# Designing a minibinder against a Streptomyces GIY-YIG nuclease family protein

Target, GIY-YIG nuclease family protein from Streptomyces: MSHRPHDEPTAVYRLYDATGVLLYVGASWNPEFRWEQHRTRKHWAHLVALRTEEWHPDRPSALAAEKAAIATEKPVYDNSWRHSQTGDRPEWLDPGGKQTVIYGLTSEIDAGRYAVGHVLQTGPVGRRFGVARATASSAMNEMTDRGLLKLWYHGRYRVLASRPSLN

Starting design, an 87-residue minibinder: EEEEEEEEEEARRISRRNLLQIPNPGGEFLYFVEDPNGDEFMAIDPDGRERRISEEEFFEELEEDPLLGPRLIRLIRRLIRRHRRRR

A model of the two together, with the target as the first chain:
Amino acid sequence: MSHRPHDEPTAVYRLYDATGVLLYVGASWNPEFRWEQHRTRKHWAHLVALRTEEWHPDRPSALAAEKAAIATEKPVYDNSWRHSQTGDRPEWLDPGGKQTVIYGLTSEIDAGRYAVGHVLQTGPVGRRFGVARATASSAMNEMTDRGLLKLWYHGRYRVLASRPSLN
Amino acid sequence: EEEEEEEEEEARRISRRNLLQIPNPGGEFLYFVEDPNGDEFMAIDPDGRERRISEEEFFEELEEDPLLGPRLIRLIRRLIRRHRRRR
Repeated sequence: MSHRPHDEPTAVYRLYDATGVLLYVGASWNPEFRWEQHRTRKHWAHLVALRTEEWHPDRPSALAAEKAAIATEKPVYDNSWRHSQTGDRPEWLDPGGKQTVIYGLTSEIDAGRYAVGHVLQTGPVGRRFGVARATASSAMNEMTDRGLLKLWYHGRYRVLASRPSLN
Repeated sequence: EEEEEEEEEEARRISRRNLLQIPNPGGEFLYFVEDPNGDEFMAIDPDGRERRISEEEFFEELEEDPLLGPRLIRLIRRLIRRHRRRR
């Protein structure tokens, strides 16, 4: 049974992939131990290329900062403030796998796996990511709002030029 | 007195903060550490030995890694700059 006093210094930690995408935000008085749990339990942990720690003097301060960070920075795989359990992301936080599709396609585009103008279809995308077609459509519409895709016609999206992160 | 000195040494050791950590499963781990004696850049070799490195060496290692994107490296620079402004 673990002991977590309110006055103990607590870190808000962030996990990023190799391209700088924020994967996860959490809070822990022992972020190394939490990282070892993630490595063994999370399907996305192998993507982590940067771990950061933001230390706060006590747990209430850290939890408030964690909540604010999740709300504004919108990590791909976050624990919502309503879910303060073992760090597992509940299915309702990413219902149908929408964020998984956004992350996966964005990573592929940033890696240059598609030529500019390449057409992605909701059906094949849904099958590849193991999600419903409607979920893939929702994810790709959000990516269109972000400027990564452009709707060509129903269910078909063209890849736009990758935005340079160097700028 | 001896216990007090050991407690102070132990407290100083546990107050070290690993502010940034870049896991590299095939090579050295790189991290940026907040320490009461000053911030420092560190590398851990495959044998688990820690060594202090320069900021220049730190970024040279990051920029040589073909798996790390320039957006991530830019983020790391921004986070370090932000931390230094707070000190």

All structures and outcomes below were computed by a structure prediction model, not measured, and may not reflect real binding.

## 1. Arg17Tyr

The first template, meaning the best design so far, was the starting design itself. Its Arg17 sat in the loop before the binder's first strand and packed against the target's Trp55. The substitution put a neutral aromatic ring there.

The mutant was a far poorer predicted binder, and the template stayed as it was. The model did not settle on a trustworthy placement, so there were no new contacts to compare. Tyr can also pack against Trp, so the lost contact does not by itself explain so large a drop.

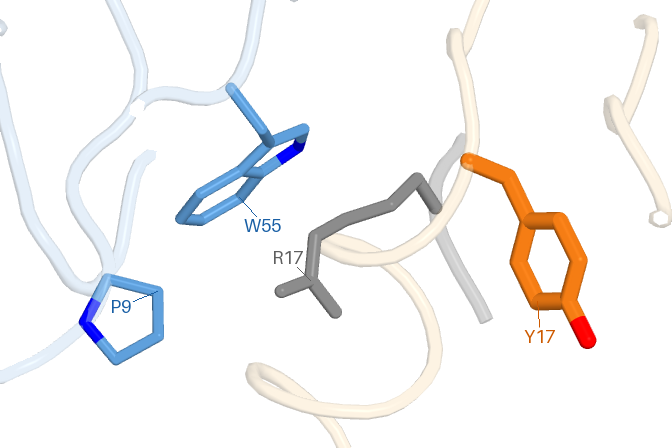
Close-up of Arg17Tyr near the target's Pro9 and Trp55, with the old side chain in gray, the new one in orange and target residues in blue. Each close-up shows one of several predicted models, with close polar atoms joined by dashes; some don't hold up in repeat predictions, and the text doesn't count them.

## 2. Leu19Arg

Leu19 opened the binder's first strand. Its backbone hydrogen-bonded to the backbone of the target's Glu53, while its side chain had no listed contact. The substitution replaced a nonpolar side chain with a long, positively charged one.

This mutant was predicted to bind more tightly, and it became the new template. The backbone pairing survived, and Arg19 now packed on Glu53 and formed a salt bridge with the target's Glu32. The binder also shifted: Arg16 came to rest on Pro9 and Trp55, and Arg17 exchanged its packing on Trp55 for a backbone hydrogen bond to it. The likely reason is charge, since Arg19 faced two acidic target residues.

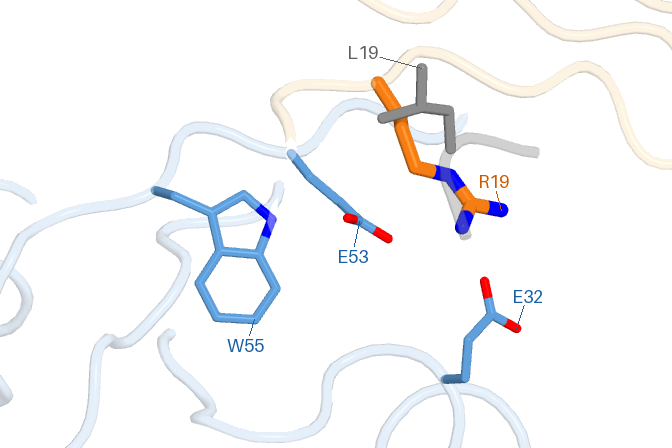
Close-up of Leu19Arg with the target's Glu32, Glu53 and Trp55.

## 3. Gln21Tyr

Gln21, in the middle of the same strand, paired with the backbone of the target's Arg51. Its side chain packed on Arg51 and hydrogen-bonded to Glu32, Arg51 and Glu53. The substitution brought in a bulkier aromatic side chain.

The result was a poorer predicted binder, so Gln21 was retained. Tyr21 kept the backbone pairing and packed on Arg51 and Glu53, but the side chain's hydrogen bonds were gone. In the shifted pose, Arg19 also lost its salt bridge with Glu32. Tyr probably replaced the polar Gln poorly among these charged target residues.

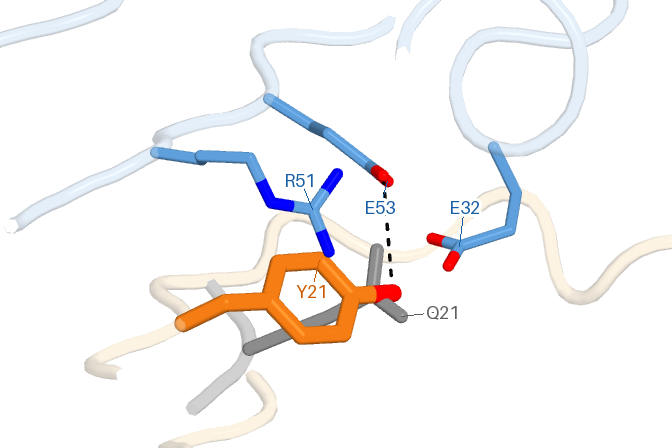
Close-up of Gln21Tyr with the target's Glu32, Arg51 and Glu53.

## 4. Ile76Gly

Ile76 lay on the binder's third helix, where it packed against the target's Leu50. Gly removed that side chain entirely.

The mutant was predicted to bind much more weakly, and the template was unchanged. No reliable pose emerged, so its contacts cannot be described. The loss of a nonpolar side chain facing nonpolar Leu50 is a plausible reason.

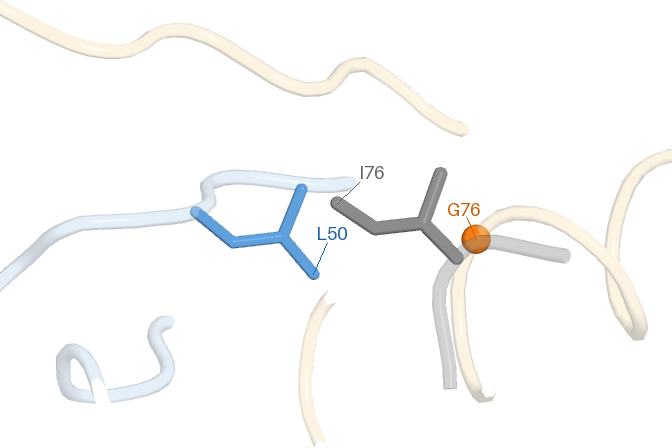
Close-up of Ile76Gly, with the variant laid onto the earlier design's pose, beside the target's Leu50.

## 5. Arg16Trp

Arg16, in the loop before the first strand, formed a salt bridge with the target's Glu8 and packed on Pro9 and Trp55. The substitution exchanged its positive charge for a large, neutral aromatic ring.

It made a far poorer predicted binder and was not kept. Trp16 packed on the target's Glu54 instead, leaving all three earlier partners. The pose moved, Asn18 lost its side-chain hydrogen bond to the backbone of Trp55, and Arg19 ended up near the like-charged Arg51. Trp's inability to offer a positive charge to Glu8 probably contributed.

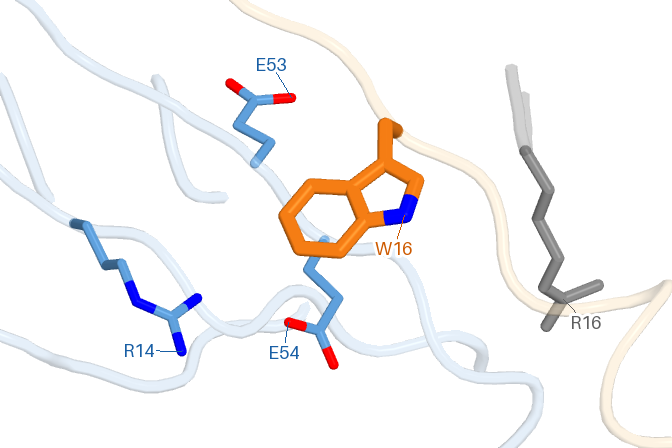
Close-up of Arg16Trp, with the old binder laid onto the new pose, showing the target's Arg14, Glu53 and Glu54.

## 6. Asn24Leu

Asn24 stood near the end of the first strand, without a steady contact with the target. The substitution turned a polar side chain into a nonpolar one.

Here the mutant was a better predicted binder, and it replaced the template. Yet Leu24 made no steady target contact either. Elsewhere, contacts were lost: the binder's Glu9 with Trp29, Arg19's salt bridge with Glu32, and Gln21's hydrogen bond to Glu53. The contacts therefore do not explain the gain.

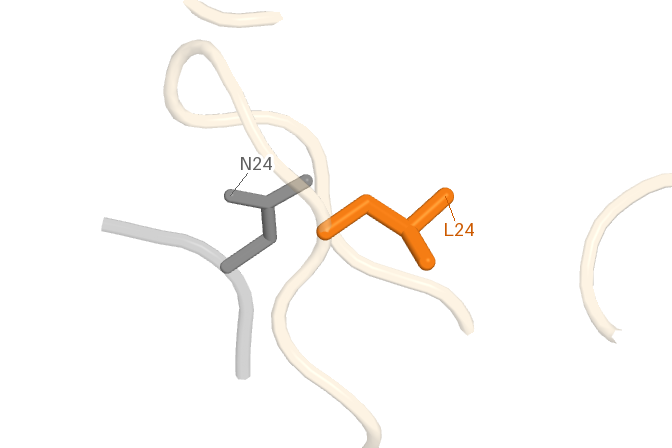
Close-up of Asn24Leu, with the old binder laid onto the new pose and no target residue close enough to be drawn.

## 7. Leu79His

Leu79, toward the end of the third helix, made only a marginal contact with the target's Thr52. His offered a more polar, aromatic side chain.

The mutant was predicted to bind more weakly than the template, which still carried Leu79. His79 had no steady contact with the target. Losing a nonpolar side chain at the edge of the interface may have mattered, but the original contact was too slight to account for much.

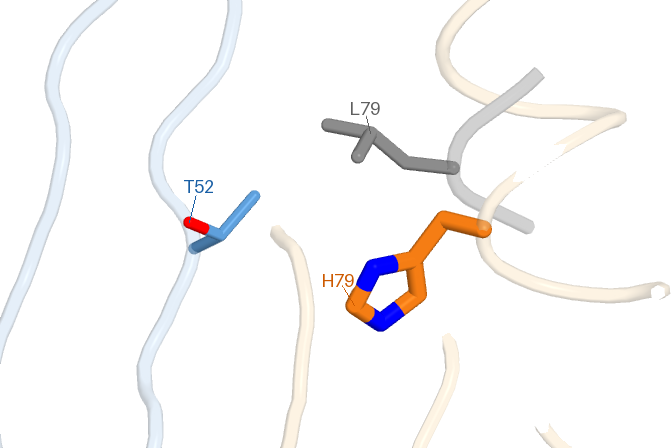
Close-up of Leu79His beside the target's Thr52.

## 8. Pro23Tyr

Pro23, late in the first strand, packed against the target's Ala49. The substitution introduced a larger side chain with a hydroxyl group.

The mutant was about as good a predicted binder as the template, and Pro23 stayed. Tyr23 gained hydrogen bonds to the target's Trp35 and Arg51, a backbone pairing with Ala49, and packing on both Ala49 and Arg51. The pose shifted, however, and Asn18 lost its contact with Glu54, as Leu20 did with Thr52. These losses may have offset the gains.

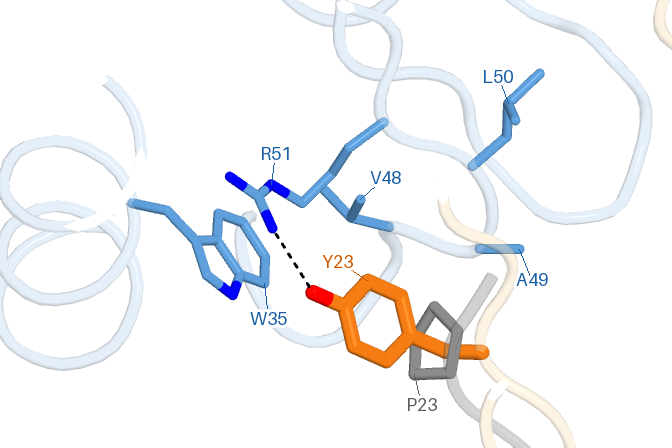
Close-up of Pro23Tyr with the target's Trp35, Val48, Ala49, Leu50 and Arg51.

## 9. Ile22Val

Ile22, also in the first strand, packed on the target's Leu50. Val kept the nonpolar character but was slightly smaller.

There was little to separate the mutant from the template in predicted binding, and Ile22 was kept. Val22 touched Ala49 and Leu50 only lightly, in a shifted pose. Its similar nonpolar character probably explains why the smaller side chain was tolerated.

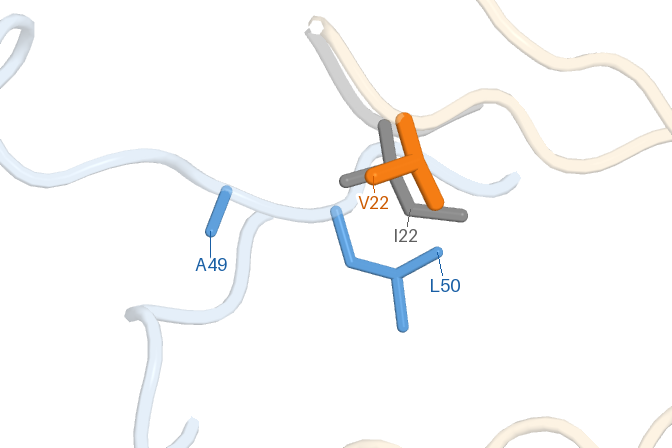
Close-up of Ile22Val with the target's Ala49 and Leu50.

## 10. Arg16Lys

This substitution returned to Arg16, which still bridged to the target's Glu8 and packed on Pro9 and Trp55. Lys preserved the positive charge on a different side chain.

Predicted binding was essentially unchanged, and the template kept Arg16. Lys16 still packed on Pro9 and Trp55, although its salt bridge with Glu8 was no longer seen. The pose shifted, and Ile14 lost its contact with the target's Asn30. Retaining the positive charge near Glu8 probably helped Lys to stand in for Arg.

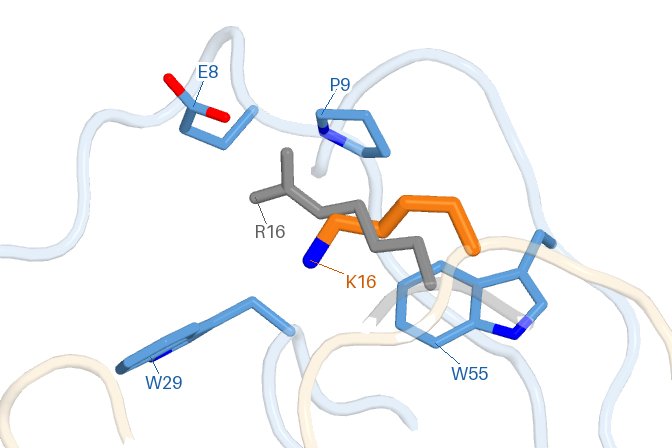
Close-up of Arg16Lys with the target's Glu8, Pro9, Trp29 and Trp55.

## 11. Leu75Arg

Leu75, on the third helix, packed against the target's Tyr16. The substitution placed a positive charge on a longer side chain there.

The outcome was a poorer predicted binder, and Leu75 remained. Arg75 still packed on Tyr16, and the binder's Leu67 gained a contact with the target's Arg146. The contact list thus shows no loss; a charged side chain may simply have suited this largely nonpolar patch less well than Leu.

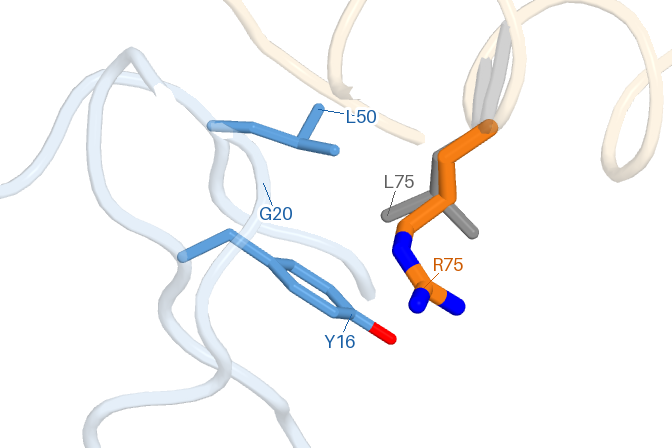
Close-up of Leu75Arg, with the old binder laid onto the new pose, near the target's Tyr16, Gly20 and Leu50.

## 12. Glu5Leu

Glu5 belonged to the acidic first helix but had no steady contact with the target. Leu removed its negative charge.

The mutant matched the template closely as a predicted binder, and Glu5 was retained. Leu5 found no steady target contact either, which fits the lack of a clear effect.

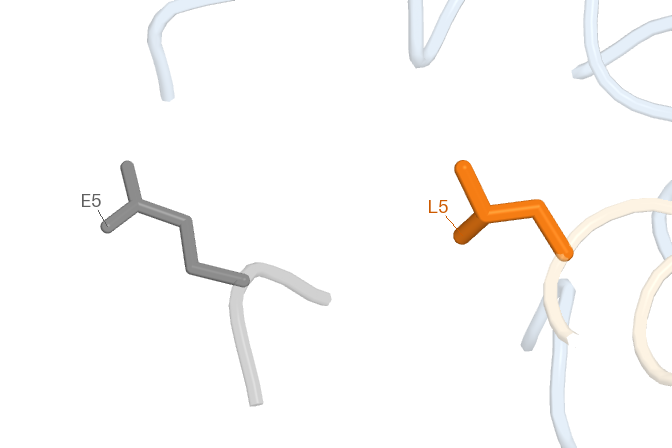
Close-up of Glu5Leu, with the old binder laid onto the new pose and no target residue close enough to be drawn.

## 13. Arg16Glu

At position 16 once more, the template's Arg paired with the target's Glu8 and rested on Pro9 and Trp55. Glu reversed the side chain's charge.

This mutant was predicted to bind far more weakly and was set aside. Glu16 still packed on Pro9 and Trp55, so those contacts alone were not enough. The salt bridge was gone, the pose shifted, and Ile14 lost its contact with Asn30. Repulsion between two negative charges, Glu16 and the target's Glu8, is the likely reason.

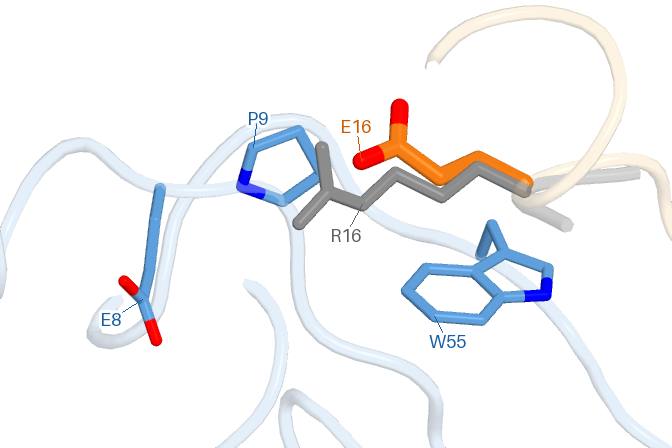
Close-up of Arg16Glu with the target's Glu8, Pro9 and Trp55.

## 14. Arg16Val

A further substitution at position 16 replaced the same Arg, with its contacts to Glu8, Pro9 and Trp55, by a short, neutral, nonpolar side chain.

The mutant was a poorer predicted binder, so Arg16 stayed in the template. Val16 packed only on Trp55, having lost both Pro9 and the salt bridge with Glu8, and the pose shifted. The missing positive charge is again a probable cause.

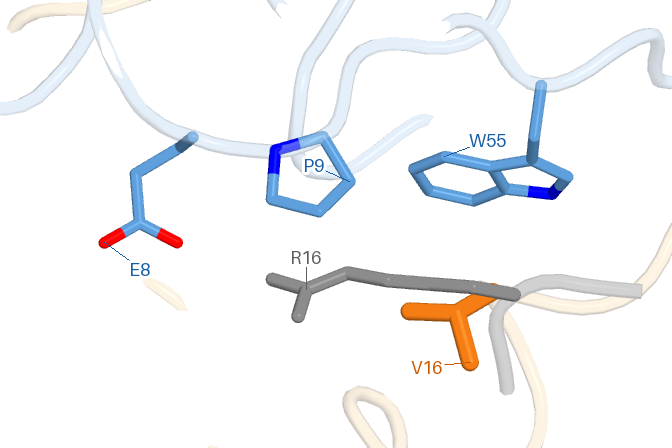
Close-up of Arg16Val with the target's Glu8, Pro9 and Trp55.

## 15. Glu64Asp

Glu64, on the second helix, had no steady contact with the target. Asp kept the negative charge on a shorter side chain.

The mutant and the template were nearly level in predicted binding, and Glu64 was kept. Asp64 made no steady contact. The pose shifted and Ile14 lost its packing on Asn30, without a clear effect on the outcome. So conservative a change, away from the target, would be expected to matter little.

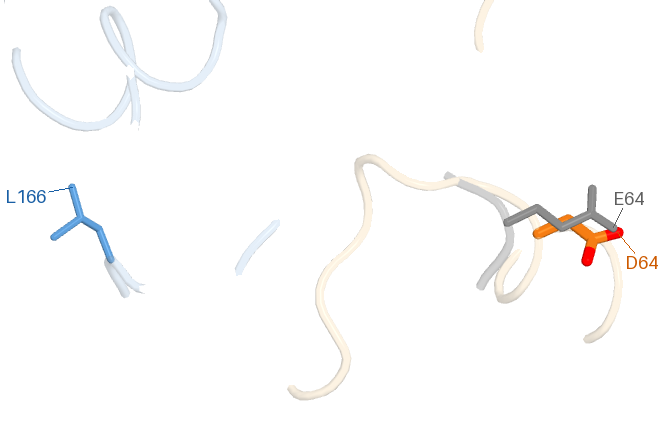
Close-up of Glu64Asp with the target's Leu166.

## 16. Arg19Ile

In the template, Arg19 formed a salt bridge with the target's Glu53, packed on it, and paired with its backbone. The substitution put a neutral, nonpolar side chain back at this position.

The mutant was predicted to bind more weakly, and Arg19 was retained. Ile19 kept only the backbone pairing. Arg17 regained packing on Trp55 and Gln21 a hydrogen bond to Glu53, but Arg16 lost Pro9 and Trp55, and Ile14 lost Asn30. Losing the positive charge beside Glu53 probably weakened this edge of the interface.

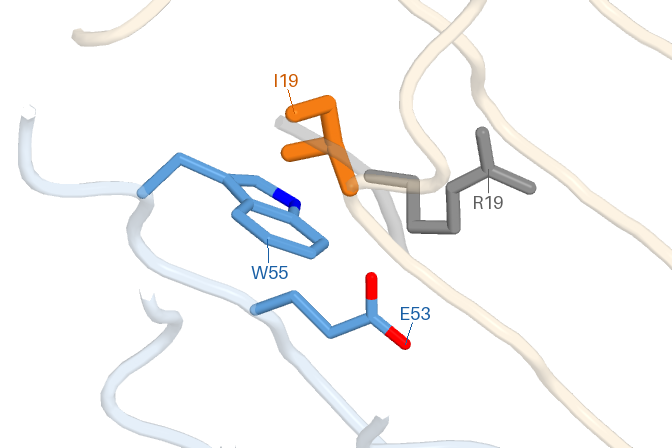
Close-up of Arg19Ile with the target's Glu53 and Trp55.

## The final design

The best design carried Leu19Arg/Asn24Leu and was a far better predicted binder than the starting design.

Final design: EEEEEEEEEEARRISRRNRLQIPLPGGEFLYFVEDPNGDEFMAIDPDGRERRISEEEFFEELEEDPLLGPRLIRLIRRLIRRHRRRR

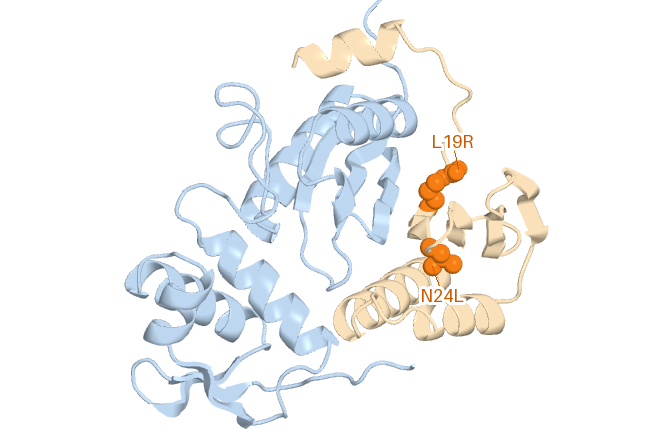
The whole final complex, with the target in pale blue, the binder in pale orange, and the side chains that differ from the start as orange spheres.

## What this target wants from a binder

The predictions favor a positive charge at binder positions 16 and 19, facing the target's Glu8 and Glu53. At position 16, Lys did about as well as Arg, while Trp, Val and especially Glu did worse; packing on Pro9 and Trp55 did not rescue Glu. At position 19, Arg outdid both Leu and Ile. Arg17 is also best kept, though the reason is unclear.

Along the first strand, backbone pairing with the target's Glu53 and Arg51 framed the interface, but side chains still mattered. Gln suited position 21 better than Tyr. Position 22 accepted Ile or Val, and position 23 accepted Pro or Tyr. Leu24 was favored without an explanation in the contacts.

On the third helix, the predictions favor nonpolar side chains: Ile76 against Leu50, Leu75 against Tyr16 and, less certainly, Leu79 near Thr52. Leu72 also packed on Ala18, Gly20 and Leu50, but was never varied. Gly at 76 and Arg at 75 are best avoided.

The acidic first helix met the target's Arg34 and Arg59 through the binder's Glu7 and Glu4. That charge match looks sensible, but neither residue was tested. Changes at Glu5 and Glu64, which made no steady contact, had little predicted effect.